The binder covers a surface of glycine-rich loops, bordered by charged side chains and carrying an exposed isoleucine. This surface belongs to a peptidoglycan binding-like domain-containing protein from Pseudomonadota.

Target: MALKARLFAGDQKLEAALVSDPAHIVRGAAGEHVRKIQIALVRLDGAAIKDDGIFGPRTEAAVLAFKRKRDIVNRSYQSQADGIVGKMTMAALDQEMTVLESDTRITVEGSLCRFATTPIPNFRS

Starting minibinder, 64 residues: QYAYDDPQFMADLDALLEYRDNGEADSPEARELYRRLRRYLESPDYEFDADSRRYLERFLAELA

This is the structural model for those sequences.
């Protein structure tokens, strides 16, 4: 039931959206939780949106596209997704981000290597 | 009144976001929307939670 991705873990509004229909996140929302959703949509789907923390029309469209690719449908409509981040969408975002975050790190047994901006030390060669 | 329950506030915010995303934030229409959104944020009649206010203030500051 708790969010596992490092991007999302511990965010109270995202945790609530995972487990509670009244806590779903819709167009008009603003805050750090929205920024995290936007970051995920960019990283997972290449969405052409800004991570400005404001759930605007383009963020709504990106959520809708995310859900359509994954066949996540609103139970209130028979076959159509909407641009709302509810329980199923939040769970899917979390699952995919968890996988992505695991793939972007390289660990040597017993140690952690950083490689994005820091050169790997060599053996003195 | 909670601002996000006002359809006019929502329409104005949506429109300004689109002008910004289209590179048209300097148009006369976008500048009027900017001024209206500032009025909403400064009005004692409108309520925002702290996160919404902070992110909207940041958004507007970048367009000032």
């Amino acid at each position: 039931m708790a969010l596992k991705a490092r991007l999302f873990a511990g965010d109270q509004k995202l945790e609530a959206a995972l487990v509670s229909d009244p806590a779903h996140i819709v167009r008009g929302a603003a805050g750090e939780h929205v920024r995290k959703i936007q970051i995920a949509l960019v990283r997972l789907d290449g969405a052409a949106i800004k991570d400005d923390g404001i759930f605007g029309p383009r963020t709504e469209a990106a959520v809708l596209a995310f859900k359509r690719k994954r066949d996540i449908v609103n139970r209130s409509y028979q076959s159509q997704a909407d641009g709302i981040v509810g329980k199923m969408t939040m769970a899917a975002l979390d699952q995919e981000m968890t996988v992505l975050e695991s793939d972007t790190r390289i660990t040597v047994e017993g140690s952690l290597c950083r490689f994005a901006t820091t050169p790997i030390p060599n053996f003195r060669s | 009144q909670y601002a996000y329950d006002d359809p006019q506030f929502m329409a104005d915010l949506d429109a300004l976001l689109e002008y910004r995303d289209n590179g048209e934030a300097d148009s006369p229409e976008a500048r009027e929307l900017y001024r209206r959104l500032r009025r909403y944020l400064e009005s004692p009649d409108y309520e925002f939670d702290a996160d919404s206010r902070r992110y909207l203030e940041r958004f507007l500051a970048e367009l000032a």

The binder's first helix meets target Arg27, Asp52 and Arg58, while its third lies across target Gly31, Glu32 and Ile54. Every structure and effect on binding here comes from a computer model's assessment of the interface, not from measurement. Each step makes substitutions in the template, the best binder so far.

## Step 1: Met10 and Leu17

Q: Are Met10Tyr and Leu17Phe likely to hurt the interaction?

A: Yes, the predicted loss is large. In the first helix, Met10 grazes target Gly28, and Leu17 lightly touches target Asp52, Ile54, Gly56 and Pro57. The variant cannot be placed reliably, perhaps because a ring crowds either site. The template stays.

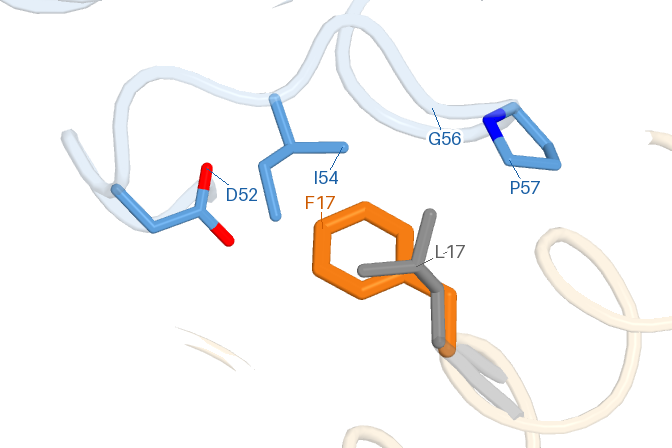
Leu17Phe overlaid on the earlier pose near target Asp52, Ile54, Gly56 and Pro57, with the old side chain gray, the new orange and the target blue. Throughout, dashed lines are the polar contacts of just the one model drawn; the discussion ignores those that don't recur across predictions.

## Step 2: Asp51

Q: Would Asp51His bind any differently?

A: Yes, far more weakly, the model predicts. Asp51, in the third helix, forms a salt bridge with target Lys13. Histidine lacks that negative charge, which may explain why no dependable pose emerges. Asp51 stays.

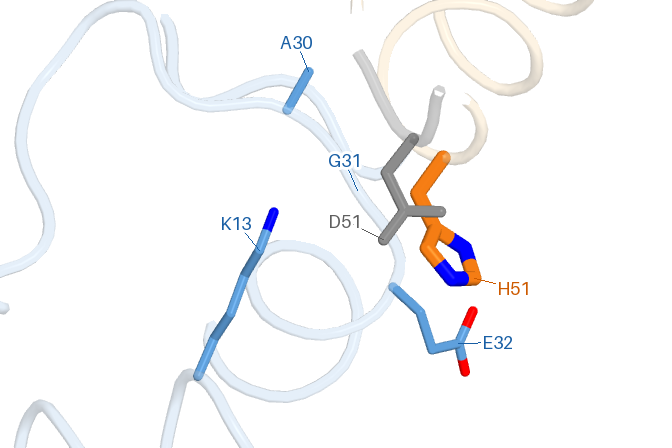
Asp51His near target Lys13, Gly31 and Glu32.

## Step 3: Leu56

Q: Does Leu56His hurt or help?

A: It is predicted to help, and becomes the template. Leu56, in the third helix, rests against target Ile54, whereas histidine only brushes Ile54 and Ala30. Binder Asp51 gains a hydrogen bond to the backbone of target Glu32, so the benefit may be indirect.

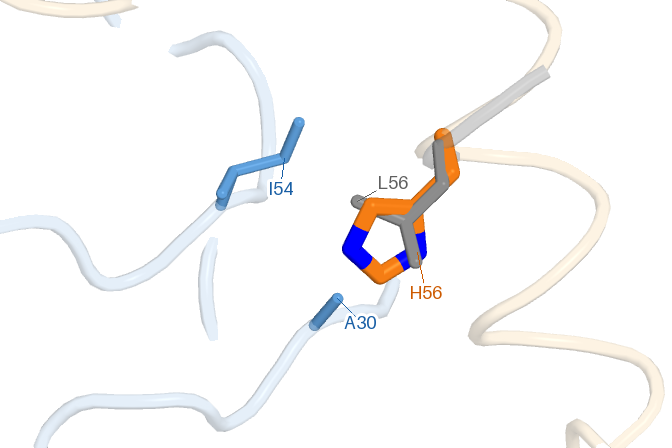
Leu56His beside target Ala30 and Ile54.

## Step 4: Leu13 and Asp21

Q: Is Leu13Tyr with Asp21Ser a gain, a loss or neutral?

A: A large predicted loss, so the template stays. In the first helix, Leu13 contacts target Ile54 and Asp21 pairs with target Arg58. The variant's position is uncertain; added bulk or lost charge could be responsible.

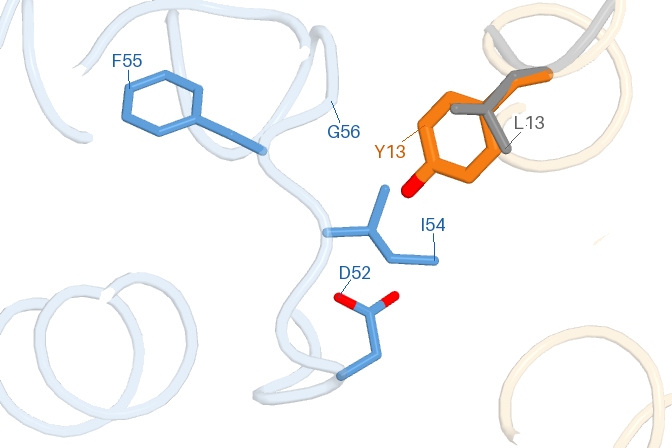
Leu13Tyr overlaid on the earlier pose near target Asp52, Ile54 and Phe55.

## Step 5: Tyr4 and Tyr55

Q: Are Tyr4Met and Tyr55Ala likely to hurt?

A: No, they are predicted to help, and both are carried forward. In the opening loop, Tyr4 has no steady contact in this template, while methionine grazes target Gly28. Tyr55, in the third helix, covers target Gly31, Glu32, Arg35, Asp52 and Gly53 and hydrogen-bonds to Glu32; alanine instead touches target Ala30. The shrinking of these contacts does not explain the gain.

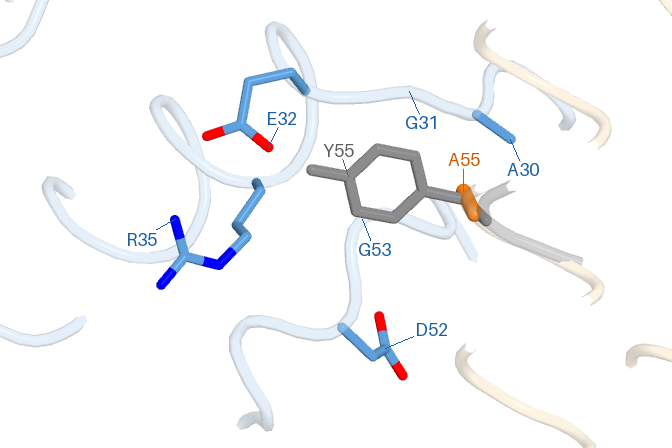
Tyr55Ala near target Ala30, Gly31, Glu32 and Arg35.

## Step 6: Arg20 and Ala55

Q: Would Arg20Glu with Ala55Glu bind any differently?

A: Yes, predicted binding is much weaker, and the template stays. Arg20, in the first helix, lies against target Lys50 and forms a salt bridge with target Asp52; Ala55 touches target Ala30. No reliable pose remains. Reversing the charge opposite Asp52 is a plausible cause, though this pair cannot establish it.

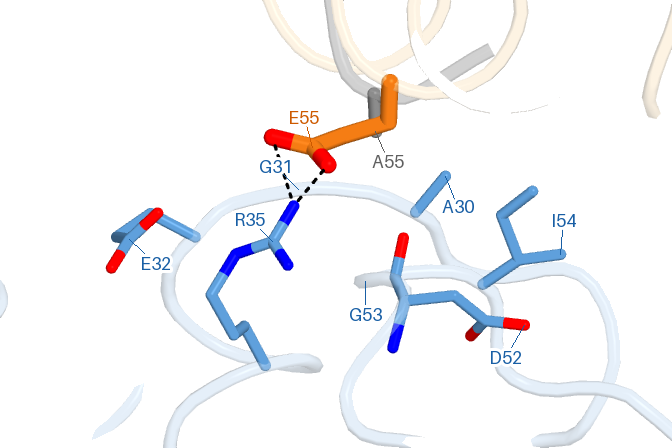
Ala55Glu near target Ala30, Glu32 and Asp52.

## Step 7: Leu13 and Glu47

Q: Do Leu13Thr and Glu47Arg hurt or help?

A: Neither, by the prediction, so the template stays. The shorter threonine loosens the contact with target Ile54, apparently at little cost. Binder loop position 47 has no steady contact with either charge.

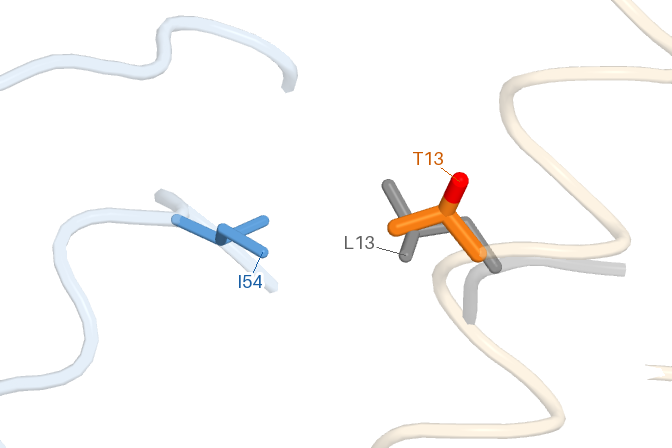
Leu13Thr beside target Ile54.

## Step 8: Met4 and Ala55

Q: Is Met4Leu with Ala55Tyr a gain, a loss or neutral?

A: A predicted loss, and neither is kept. Leucine grazes target Gly28 as methionine does. Tyrosine trades the target Ala30 contact for Gly31, Glu32, Asp52 and Gly53, regaining its hydrogen bond to Glu32, but binder Asp49 loses a salt bridge with target Lys13. With step 5, this suggests the ring fits poorly, although position 4 changes both times.

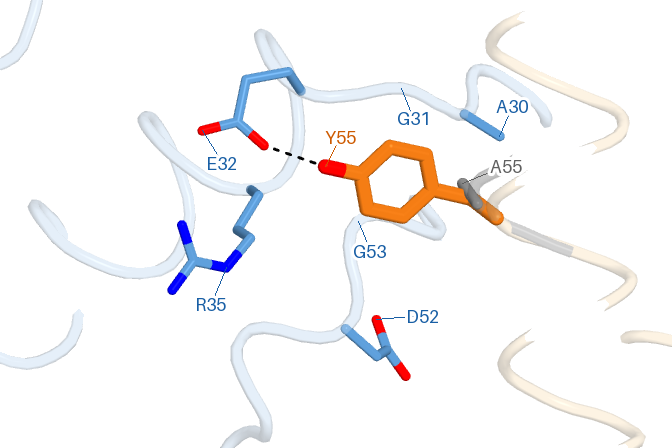
Ala55Tyr near target Gly31, Glu32, Asp52 and Gly53.

## Step 9: Tyr46 and Ser52

Q: Are Tyr46Trp and Ser52Ala likely to hurt?

A: No, the model expects them to help, and both enter the template. Neither ring at binder loop position 46 holds a target contact. Ala52, in the third helix, sits against target Ala30 as serine does, while binder Ala55 loosens from it. The contacts leave the gain unexplained, though alanine generally favors helices.

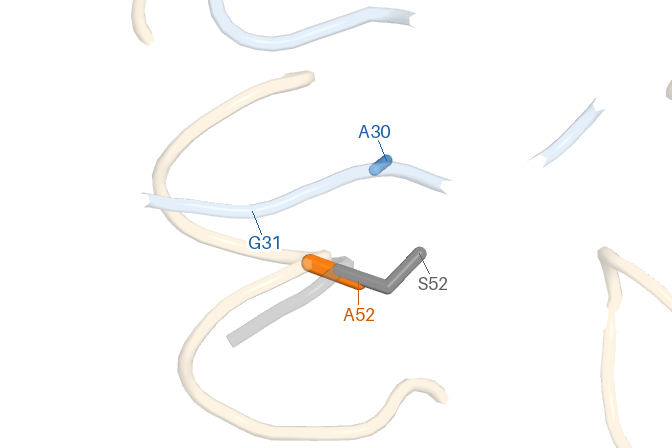
Ser52Ala beside target Ala30 and Gly31.

## Step 10: Leu17 and Ala52

Q: Would Leu17Glu with Ala52Phe bind any differently?

A: Yes, far more weakly in the model, which finds no convincing pose. Glutamate brings negative charge near target Asp52 and Ile54, while phenylalanine brings bulk where alanine meets target Ala30. Either could interfere, and the template stays.

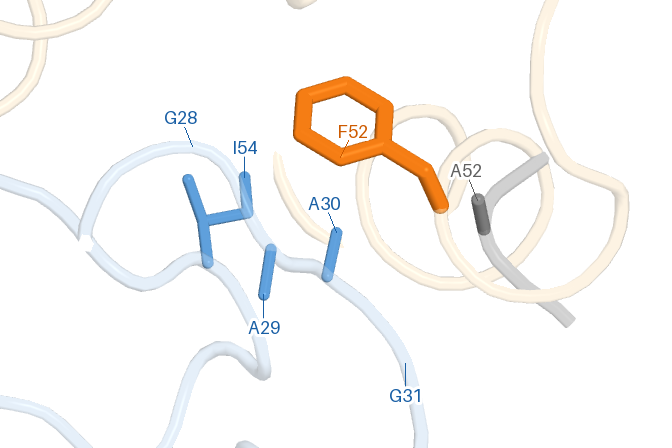
Ala52Phe near target Ala29, Ala30 and Gly31.

## Step 11: Glu18 and Ala52

Q: Do Glu18Gln and Ala52Gln hurt or help?

A: They are predicted to hurt badly, and are dropped. Neutral Gln18, in the first helix, loses glutamate's salt bridge with target Arg58. Gln52 still touches target Ala30. Binder Met4, Leu17 and Ala55 gain packing, while His56 leaves target Ile54. Both the lost charge and the larger side chain are suspects.

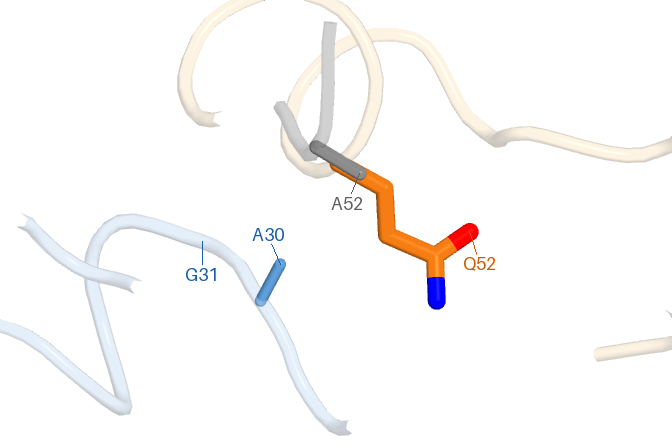
Ala52Gln beside target Ala30 and Gly31.

## Step 12: Leu17 and Ala52

Q: Is Leu17Gly with Ala52Leu a gain, a loss or neutral?

A: A large computed loss, without a trustworthy pose, so the template stays. Glycine removes the side chain near target Ile54 and may weaken the first helix; leucine may crowd target Ala30.

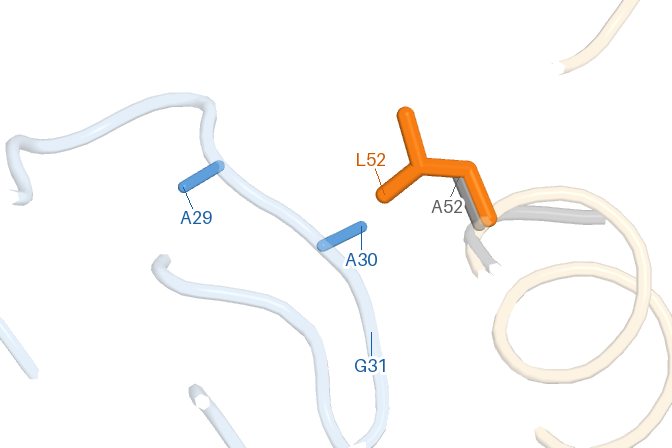
Ala52Leu overlaid on the earlier pose near target Ala29, Ala30 and Gly31.

## Step 13: Met10 and Leu17

Q: Are Met10Phe and Leu17Ile likely to hurt?

A: Yes, predicted binding falls sharply, and neither is kept. Phenylalanine preserves the contact with target Gly28, and isoleucine presses on target Ile54, which leucine only brushes. Binder Ala55 gains target Ala30, while Met4 loses target Ala29. These shifts do not readily explain so large a drop.

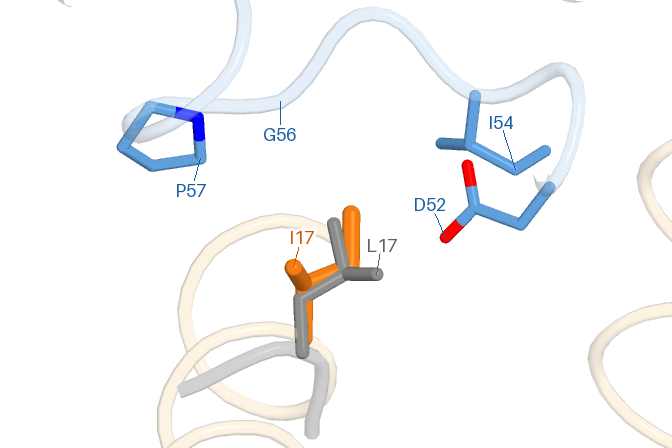
Leu17Ile near target Asp52, Ile54, Gly56 and Pro57.

## Step 14: Leu13 and Asp51

Q: Would Leu13Ile with Asp51Tyr bind any differently?

A: Yes, it is expected to bind far more weakly, so the template stays. Leu13 contacts target Ile54, while Asp51 now nestles against target Gly31 and Glu32, hydrogen-bonding to the latter's backbone. The variant has no dependable pose. Step 2 suggests that replacing Asp51 with a ring could suffice.

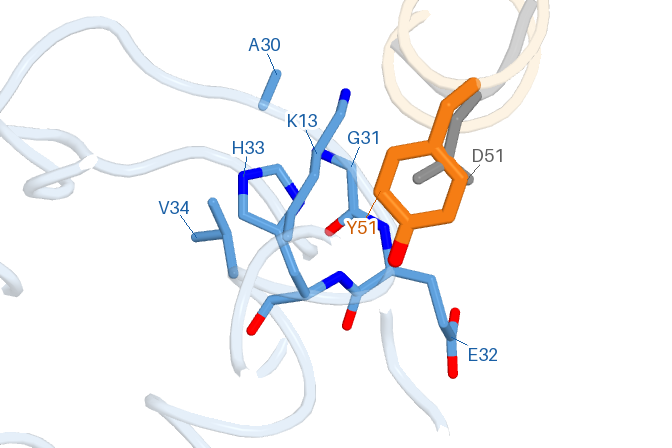
Asp51Tyr overlaid on the earlier pose near target Lys13, Gly31 and Glu32.

## Step 15: Asp14 and Ala55

Q: Do Asp14Glu and Ala55Glu hurt or help?

A: Neither, the model predicts, and the template stays. Glu14, in the first helix, keeps aspartate's salt bridge with target Arg27 and contact with Pro57. Glu55 settles against target Gly31 and Gly53, which alanine only skims. Its apparent tolerance points toward Arg20Glu as the problem in step 6.

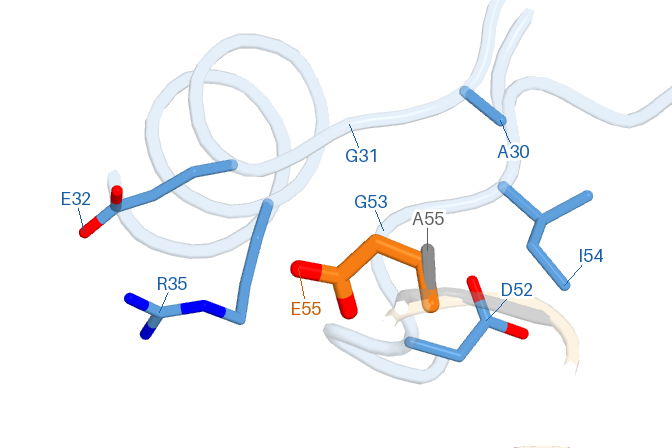
Ala55Glu near target Gly31 and Gly53.

## Step 16: Arg20 and His56

Q: Is Arg20Asp with His56Leu a gain, a loss or neutral?

A: A large predicted loss, so neither is kept. Asp20 pairs with target Lys50 but gives up the bridge to target Asp52. Leu56 contacts target Ile54 as histidine does, and binder Met4 loses target Ala29. Since this also undoes step 3, both substitutions may contribute.

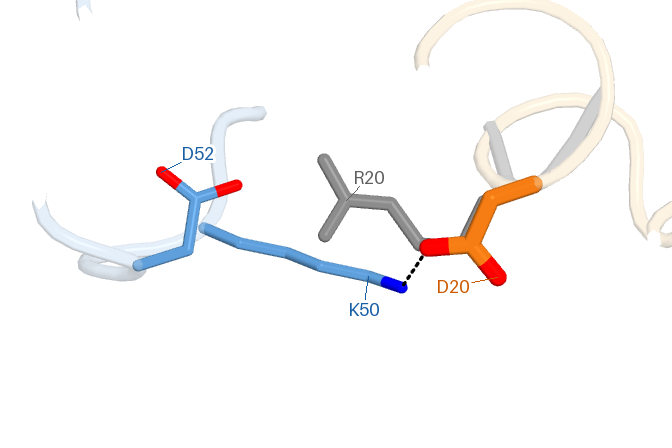
Arg20Asp beside target Lys50 and Asp52.

## Step 17: Leu13

Q: Is Leu13Met likely to hurt?

A: No, predicted binding stays about the same, and the template stands. Flexible, nonpolar methionine keeps the contact with target Ile54. Binder Asp49 loses its bridge to target Lys13 and His56 leaves Ile54, without evident cost.

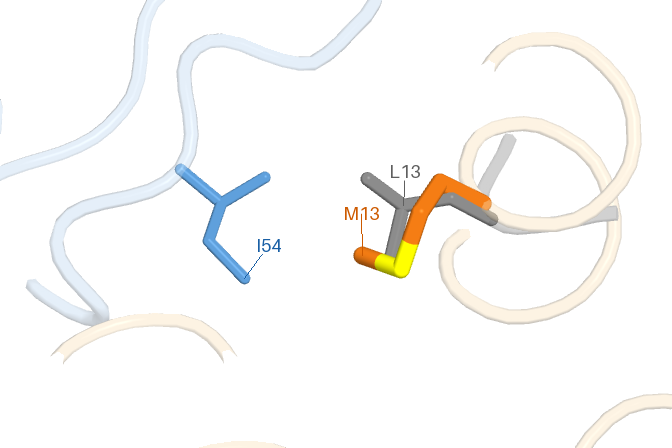
Leu13Met beside target Ile54.

## What the target wants

The best design comes from step 9 and carries Tyr4Met, Tyr46Trp, Ser52Ala, Tyr55Ala and Leu56His. Its interface is modelled confidently, and its predicted binding far exceeds that of the start.

Final binder: QYAMDDPQFMADLDALLEYRDNGEADSPEARELYRRLRRYLESPDWEFDADARRAHERFLAELA

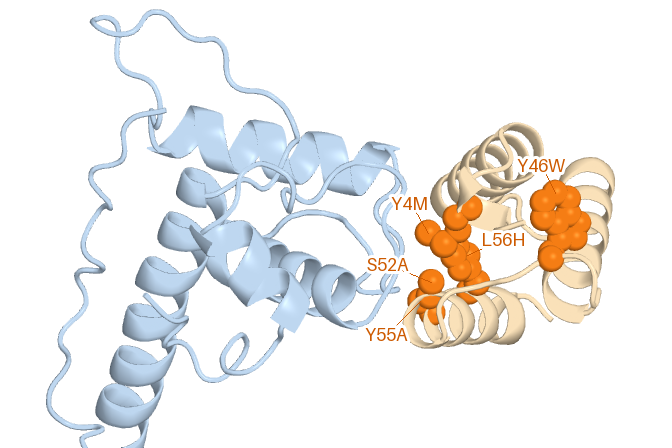
The final complex, with the target pale blue, the binder pale orange and side chains that differ from the start as orange spheres.

The predictions favor complementary charges along the binder's first helix: an acid at 14 for target Arg27, acids at 18 and 21 for target Arg58, and Arg20 for target Asp52. Binder Leu13, His56 and Phe59 gather around target Ile54, with methionine or threonine apparently tolerated at 13.

Against the target loop from Gly28 to Gly31, they favor methionines at binder positions 4 and 10, alanine at 52 and Asp51, which reaches the backbone of target Glu32. Alanine or glutamate appears to suit binder position 55.

They disfavor rings at binder positions 10, 13, 51 and 55, bulk at 52, acids at 20 and replacements for Leu17. Most of this evidence comes from paired substitutions; the preferences for Asp51 over histidine and His56 over leucine are the ones shown in isolation.